Side-chain swaps in a nanobody modelled against a Bacteroidota regulatory-like domain

One glutamate, set beside a proline on a strand otherwise rich in nonpolar side chains, gives this site its character: a fixed negative charge at the edge of a greasy, aromatic surface. It belongs to a carboxypeptidase regulatory-like domain-containing protein from Bacteroidota, and the binder posed against it was a nanobody. Each judgement of better or worse binding below rests on a computed score for a modelled interface, and the structures are computed too; nothing was measured.

Target sequence: MMNKYAVIFLVTLLPLFSCKKIEGEGGRSTIVGKVFMSDKSGNNQGEYFIPDYDVFIIYGEENDIYDEDMKTNFDGSFEFKNLREGTYTIYSYSEVSTNPSGLEPVFKTVTIGKKETVDIGTIEVSK

Starting nanobody sequence: QVQLQESGGGLVQPGGSLRLSCAASGTSHALLFMGWYRQAPGKERELVASIFPGGLISYAESVEGRFTISRDNVKNTLYLQMNSLKPEDTAMYYCRDYRYESWGQGTQVTVSS

Residues are numbered sequentially along each chain. The glutamate is target Glu104, and the binder's Arg96, in CDR3, formed a salt bridge with it in the starting model. Around it, binder Phe33 (CDR1), Phe52 (CDR2) and Tyr98 (CDR3) covered target Tyr91, Tyr93, Pro105 and Phe107. A target loop, Glu61 to Ile65, bordered this patch and carried several acidic side chains. Swaps were tried one at a time, each on the parent sequence, meaning the best-ranked sequence so far.

The first design carried tyrosine in place of His29, in CDR1, and came out behind the parent sequence in the prediction, so it was not kept. His29 had only grazed target Glu61, whereas Tyr29 lay firmly against it. The added contact should have helped if contact alone mattered, and the model does not show why it did not.

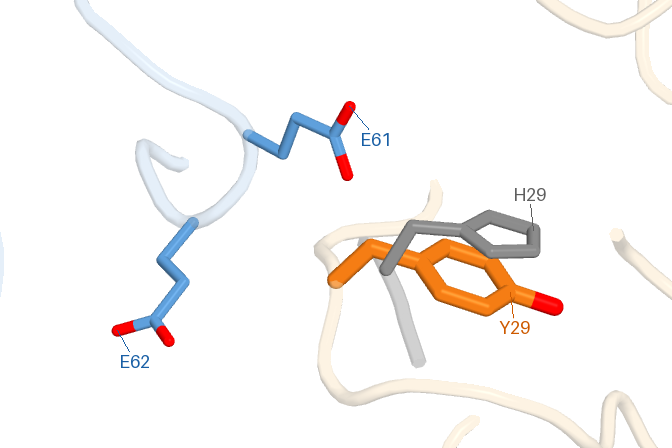
Tyrosine (orange) in place of His29 (gray), with target Glu61 and Glu62 in blue. In every panel, a dashed line is a polar contact in that particular model; the description keeps to bonds found in a majority of the models.

Next, tyrosine in place of Pro53, in CDR2, was expected to reduce affinity, and the parent sequence stood. Pro53 had rested on target Ile65. Tyr53 instead hydrogen-bonded to the backbone of Ile65 and leaned on Asp67. A likely reason is size: a compact nonpolar residue was exchanged for a bulky one that reached towards a more polar part of the loop.

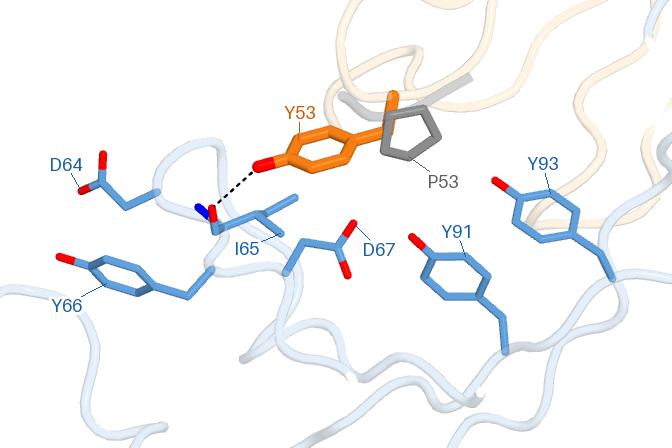
Tyrosine in place of Pro53, shown with target Asp64, Ile65, Tyr66, Asp67, Tyr91 and Tyr93.

Arginine in place of Tyr98, in CDR3, ranked worse in the prediction and was set aside. Tyr98 had covered target Glu104, Pro105 and Phe107. Arg98 kept the first two, lost Phe107 and made a salt bridge with Glu104, but Arg96 gave up its own salt bridge with that same glutamate. The swap thus appears to have moved a charge contact rather than added one, at the cost of an aromatic ring.

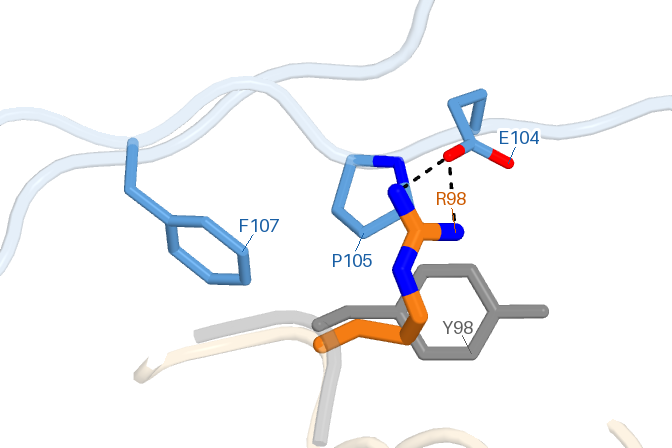
Arginine in place of Tyr98, beside target Glu104, Pro105 and Phe107.

Lysine in place of Arg99, also in CDR3, was computed to be neither favorable nor unfavorable, ranking about level with the parent sequence, which was retained. Both side chains hydrogen-bonded to target Thr89 and lay along Phe107. Lysine preserves the positive charge and much of the length of arginine, which probably explains the small effect. Elsewhere, binder Leu32 lost its contact with target Asn63.

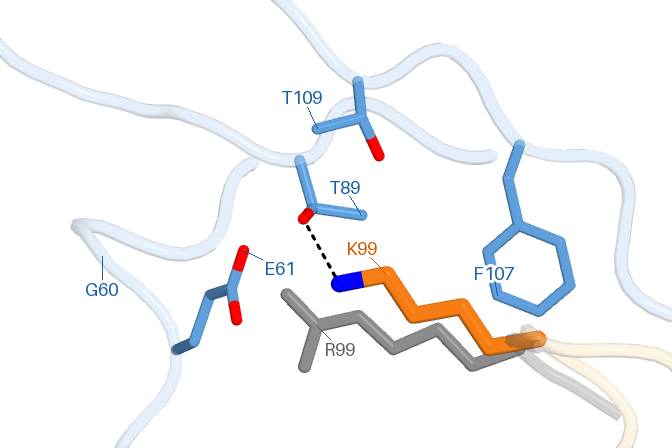
Lysine in place of Arg99, with target Gly60, Glu61, Thr89, Phe107 and Thr109.

With glutamine in place of Phe33, in CDR1, the design was predicted to bind far worse, and it was rejected. Phe33 had sat against target Tyr91, Pro105 and Phe107, in the middle of the greasy patch. The glutamine version could not be placed with confidence, so its contacts cannot be read. Loss of an aromatic side chain for a polar one at this spot is the probable cause.

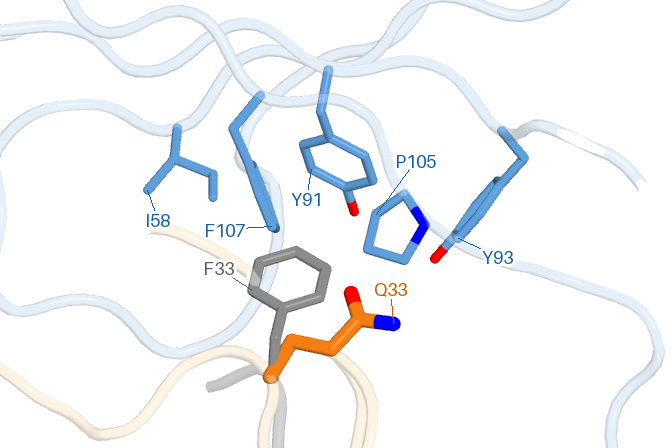
Glutamine in place of Phe33, among target Ile58, Tyr91, Tyr93, Pro105 and Phe107.

Aspartate in place of Phe52, in CDR2, was computed to be strongly unfavorable, leaving the parent sequence unchanged. Phe52 had covered target Tyr93 and Pro105, both of which offer nonpolar surface. No reliable placement emerged for the aspartate version. A small, negatively charged side chain is presumably a poor partner for that surface.

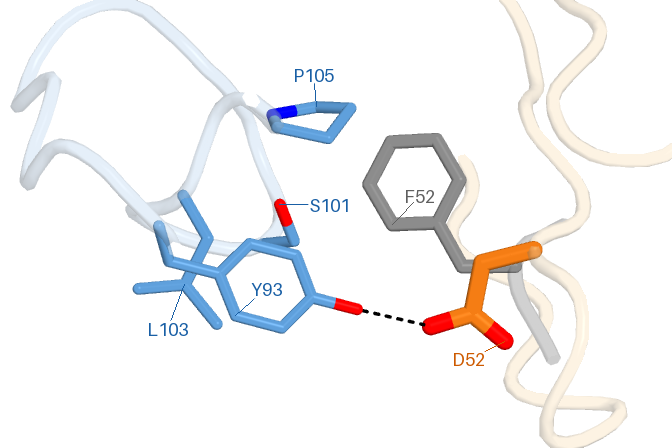
Aspartate in place of Phe52, with target Tyr93, Ser101, Leu103 and Pro105.

A milder change at the same position, tyrosine in place of Phe52, also ranked worse in the prediction, though by less, and was not carried forward. Tyr52 kept Tyr93 and Pro105, added target Leu103 and hydrogen-bonded to the backbone of Leu103. Binder Tyr98, meanwhile, lost Phe107. The extra contacts did not pay in the prediction, perhaps because a polar hydroxyl suits this nonpolar spot poorly.

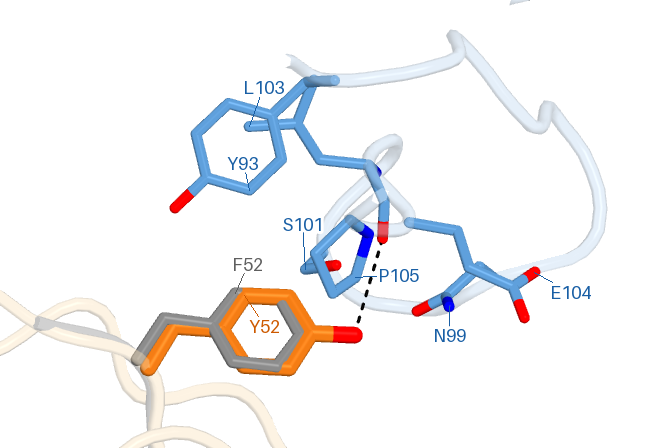
Tyrosine in place of Phe52, near target Tyr93, Asn99, Ser101, Leu103, Glu104 and Pro105.

Asparagine in place of Ala30, in CDR1, came out level with the parent sequence in the prediction, and the parent was kept. Ala30 had met target Glu61 through a hydrogen bond between the two backbones. Asn30 used its side chain to hydrogen-bond to the backbones of Glu61 and Asn63. Phe52 also gained Leu103, and Ser58 a hydrogen bond to the backbone of Ser101, but Leu47 lost Asn99 and Pro100, and Ser58 lost its packing on Pro100. These gains and losses may have roughly cancelled.

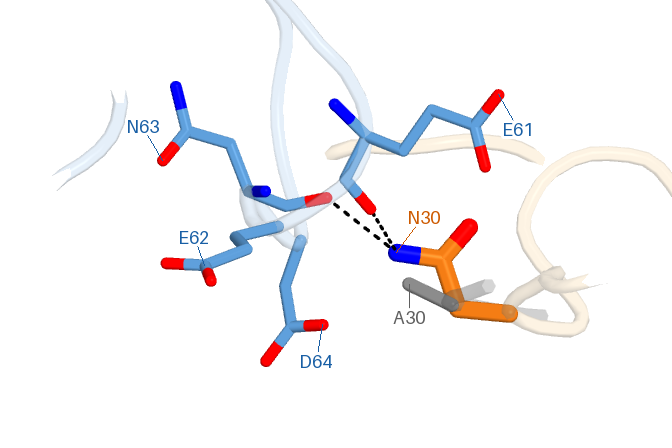
Asparagine in place of Ala30, facing target Glu61, Glu62, Asn63 and Asp64.

Methionine in place of Phe33 was expected to reduce affinity by a wide margin, and the design was discarded. As with glutamine, no trustworthy pose resulted, so the old contacts with target Tyr91, Pro105 and Phe107 have no readable replacement. Methionine is nonpolar, so greasiness alone seems not to be enough here; the flat aromatic ring is the feature that both failed swaps removed.

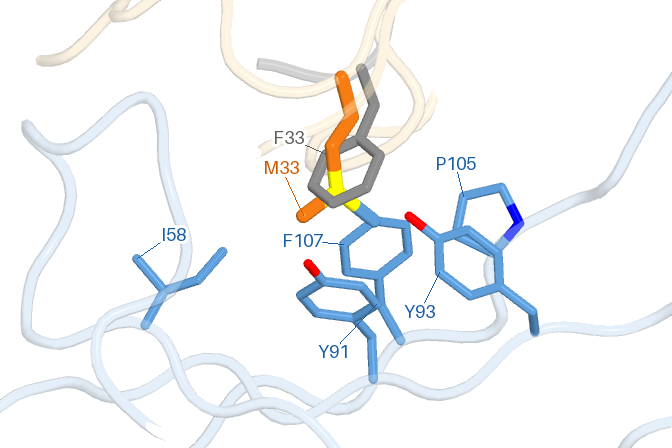
Methionine in place of Phe33, with target Ile58, Tyr91, Tyr93, Pro105 and Phe107.

Glutamate in place of Leu56, in CDR2, ranked far worse in the prediction, and the parent sequence remained. Leu56 had only skimmed target Tyr93 and Leu103, and Glu56 held no lasting contact with the target, while Arg99 gained packing on Thr89. The likeliest objection is placing a negative charge beside a nonpolar patch, although so slight an original contact does not fully account for so large a loss.

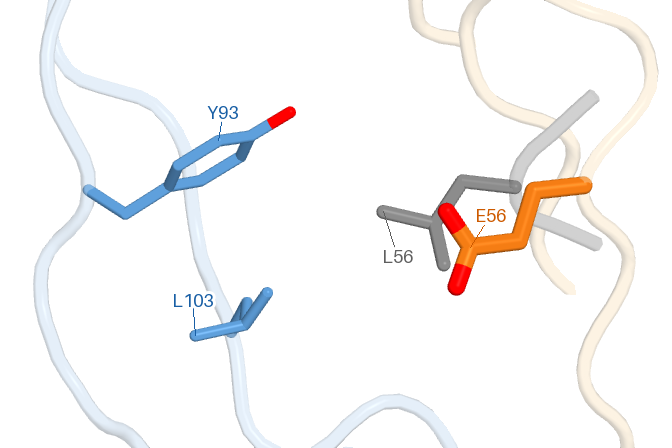
Glutamate in place of Leu56, alongside target Tyr93 and Leu103.

Histidine in place of Phe52 was computed to be far less favorable, and it too was dropped. Phe52's contacts with target Tyr93 and Pro105 could not be compared with new ones, because the histidine version had no dependable pose. Histidine is aromatic but polar, so polarity again looks like the liability at this position.

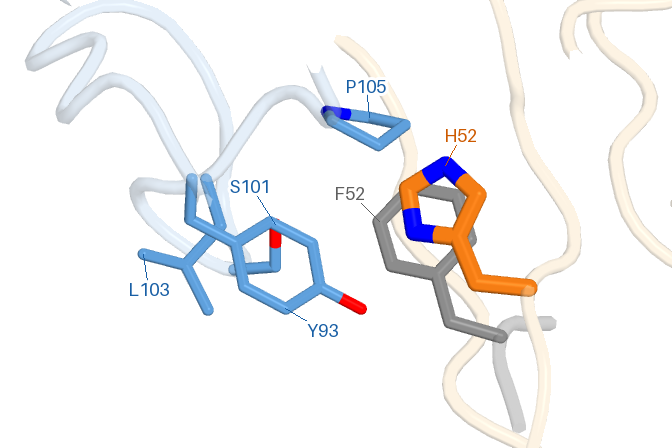
Histidine in place of Phe52, with target Tyr93, Ser101, Leu103 and Pro105.

Leucine in place of Phe52 was expected to enhance affinity, ranking better in the prediction, and became the new parent sequence. Leu52 kept Pro105 but let go of Tyr93. Around it, Phe33 moved off Tyr91 and Pro105 and onto Asp64, Pro53 gained Tyr91, Gly54 formed a backbone-to-backbone hydrogen bond with Asp64, and Leu32 lost Asn63. Leucine is smaller than phenylalanine and wholly nonpolar, which may have let the neighboring loops resettle without a polar penalty.

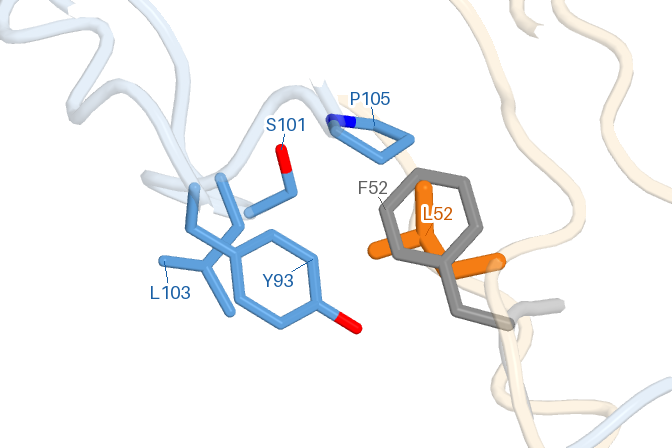
Leucine in place of Phe52, beside target Tyr93, Ser101, Leu103 and Pro105.

On this parent, tryptophan in place of Pro53 came out far behind in the prediction and was not adopted. Pro53 now lay on target Tyr91 and Pro105, but Trp53 only brushed Asp64 and Tyr91. Arg99 picked up a hydrogen bond to Thr89, which evidently did not compensate. Like tyrosine before it, the larger ring was probably too bulky for this spot.

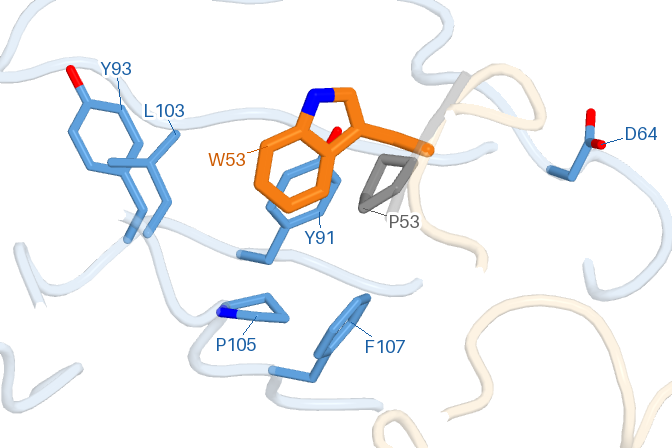
Tryptophan in place of Pro53, with target Asp64, Tyr91, Tyr93, Leu103, Pro105 and Phe107.

Lysine in place of Arg99, repeated on the new parent, again ranked about the same in the prediction, so the arginine stayed. Arg99 had hydrogen-bonded to the backbone of target Glu61 and lain on Phe107; Lys99 kept only Phe107. His29 exchanged packing on Glu61 for a hydrogen bond to Glu62, Leu52 gained Leu103, and Leu47 lost Asn99. The retained positive charge is a plausible reason for the tolerance.

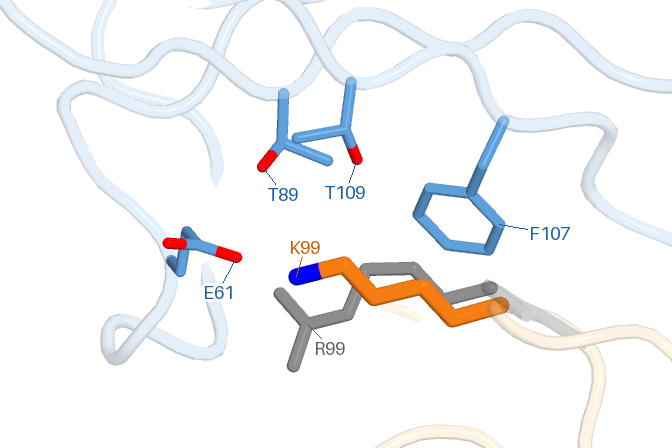
Lysine in place of Arg99 on the newer parent, with target Glu61, Thr89, Phe107 and Thr109.

Methionine in place of Tyr98 was predicted to be much worse, and the parent sequence held. Tyr98 had covered target Pro105 and Phe107, whereas Met98 reached only Pro105. The whole pose shifted: Phe33 returned to Tyr91 and Pro105 but left Asp64, Leu52 traded Pro105 for Tyr93, and His29 lost Glu61. Losing the aromatic ring probably weakened the hold on Phe107.

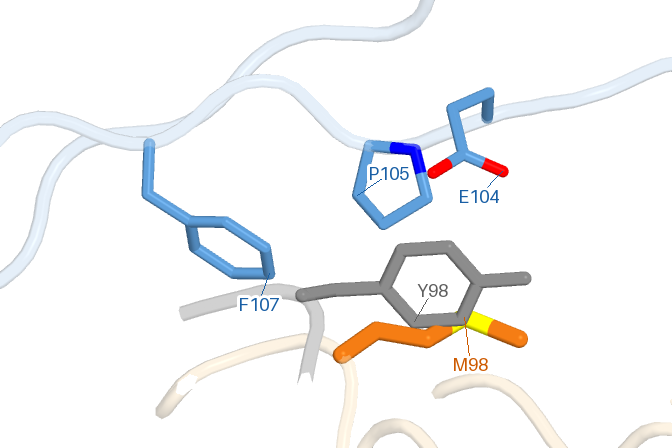
Methionine in place of Tyr98, near target Glu104, Pro105 and Phe107.

Isoleucine in place of Tyr98 was likewise computed to be highly unfavorable and went no further. Ile98 merely grazed the Pro105 and Phe107 that tyrosine had covered. The pose shifted once more, with Phe33 regaining Tyr91 and Pro105 at the expense of Asp64, and Leu52 losing Pro105. A short, branched aliphatic side chain seems unable to stand in for the longer aromatic one.

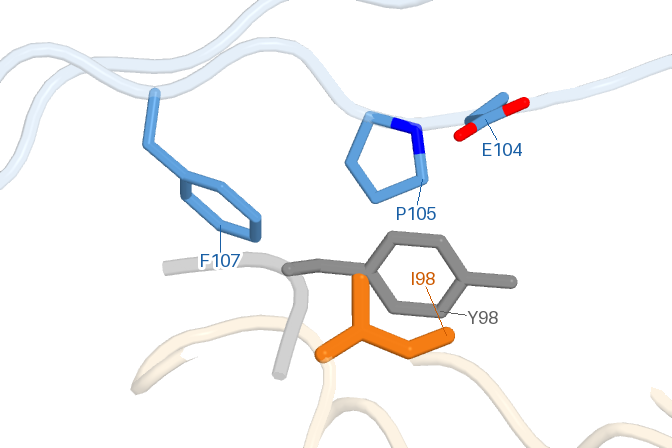
Isoleucine in place of Tyr98, with target Glu104, Pro105 and Phe107.

Tryptophan in place of Arg99 was expected to reduce affinity greatly, and the parent sequence was kept. Trp99 lay on target Thr89 and Phe107 but lost Arg99's hydrogen bond to the backbone of Glu61. In the shifted pose, Leu47 exchanged Asn99 for Val96, Pro53 gained Phe107, and Phe33 lost Ile58. The swap removed a positive charge near an acidic loop, a cost the added aromatic surface apparently did not repay.

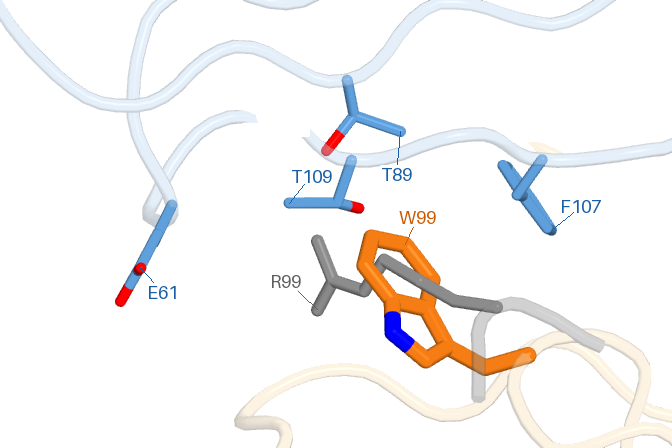
Tryptophan in place of Arg99, with target Glu61, Thr89, Phe107 and Thr109.

Threonine in place of Arg96, in CDR3, ranked far worse in the prediction and was turned down. Arg96 had held the salt bridge with target Glu104, and Thr96 kept no lasting contact with the target. The pose moved, Leu47 lost Asn99, and the backbone of Tyr59 gained a hydrogen bond to Asn99. Threonine is short and uncharged, so it cannot replace the lost ionic contact.

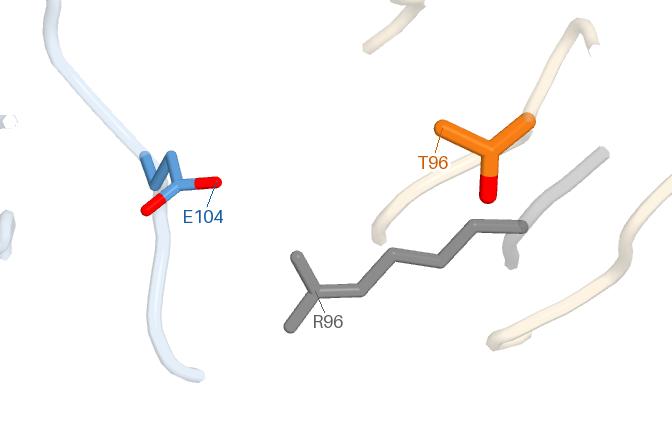
Threonine in place of Arg96, shown with target Glu104.

Arginine in place of Tyr100, in CDR3, was computed to be favorable, ranking better than its parent, and was carried forward. Tyr100 had hydrogen-bonded to target Glu61; Arg100 formed a salt bridge with Asp64. The pose shifted as well: His29 moved from Glu61 to Asn63, the backbone of Leu32 hydrogen-bonded to Asp64, and Phe33 regained Tyr91, while Leu47 lost Asn99 and Pro53 lost Tyr91. A positive charge facing an acidic loop is a sensible explanation, though the shift may have contributed.

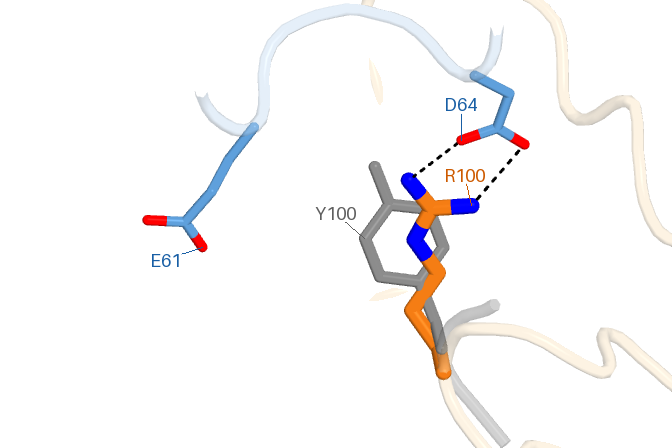
Arginine in place of Tyr100, the old binder laid onto the new pose, with target Glu61 and Asp64.

This last sequence, with Leu52 and Arg100, was the best overall and ranked far better than the starting nanobody in the prediction.

Best-ranked nanobody sequence: QVQLQESGGGLVQPGGSLRLSCAASGTSHALLFMGWYRQAPGKERELVASILPGGLISYAESVEGRFTISRDNVKNTLYLQMNSLKPEDTAMYYCRDYRRESWGQGTQVTVSS

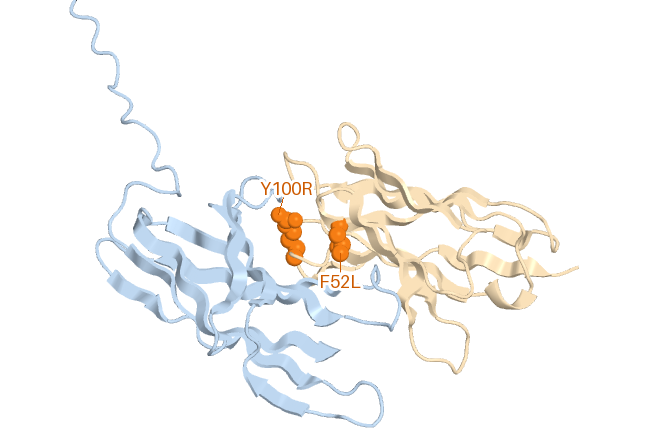
The whole complex, target pale blue and binder pale orange, with the side chains that differ from the start as orange spheres.

In its confidently modelled interface, Arg96 kept the salt bridge with target Glu104, and Arg99 and Arg100 both formed salt bridges with Asp64. Phe33 spanned Ile58, Asp64, Tyr91, Pro105 and Phe107, Leu52 covered Tyr93, Leu103 and Pro105, and Tyr98 lay on Glu104 and Pro105.

Taken together, the predictions favor a binder that pairs a nonpolar core with positive charges at its rim. At position 33 they favor phenylalanine, since neither a polar nor a flexible nonpolar replacement held up. At 98 they favor tyrosine over arginine, methionine and isoleucine. Position 52 favors a purely nonpolar side chain, leucine ahead of phenylalanine, with tyrosine, histidine and aspartate all behind. Compact proline is preferred to large aromatics at 53, and leucine to glutamate at 56.

For the charged target residues, the predictions favor arginine at 96 to meet Glu104, although only threonine was tested against it. Position 99 accepts arginine or lysine but not tryptophan, and arginine at 100 suits the acidic loop, with the caveat that its pose also moved. Position 30 tolerates alanine or asparagine, while the penalty for tyrosine at 29 remains unexplained. What to avoid is polarity or negative charge against the Tyr93, Leu103 and Pro105 surface, bulk at 53, and loss of the positive charges facing Glu104 and the loop around Asp64. Contact gained in a model was not, by itself, a reliable sign of a better-ranked design.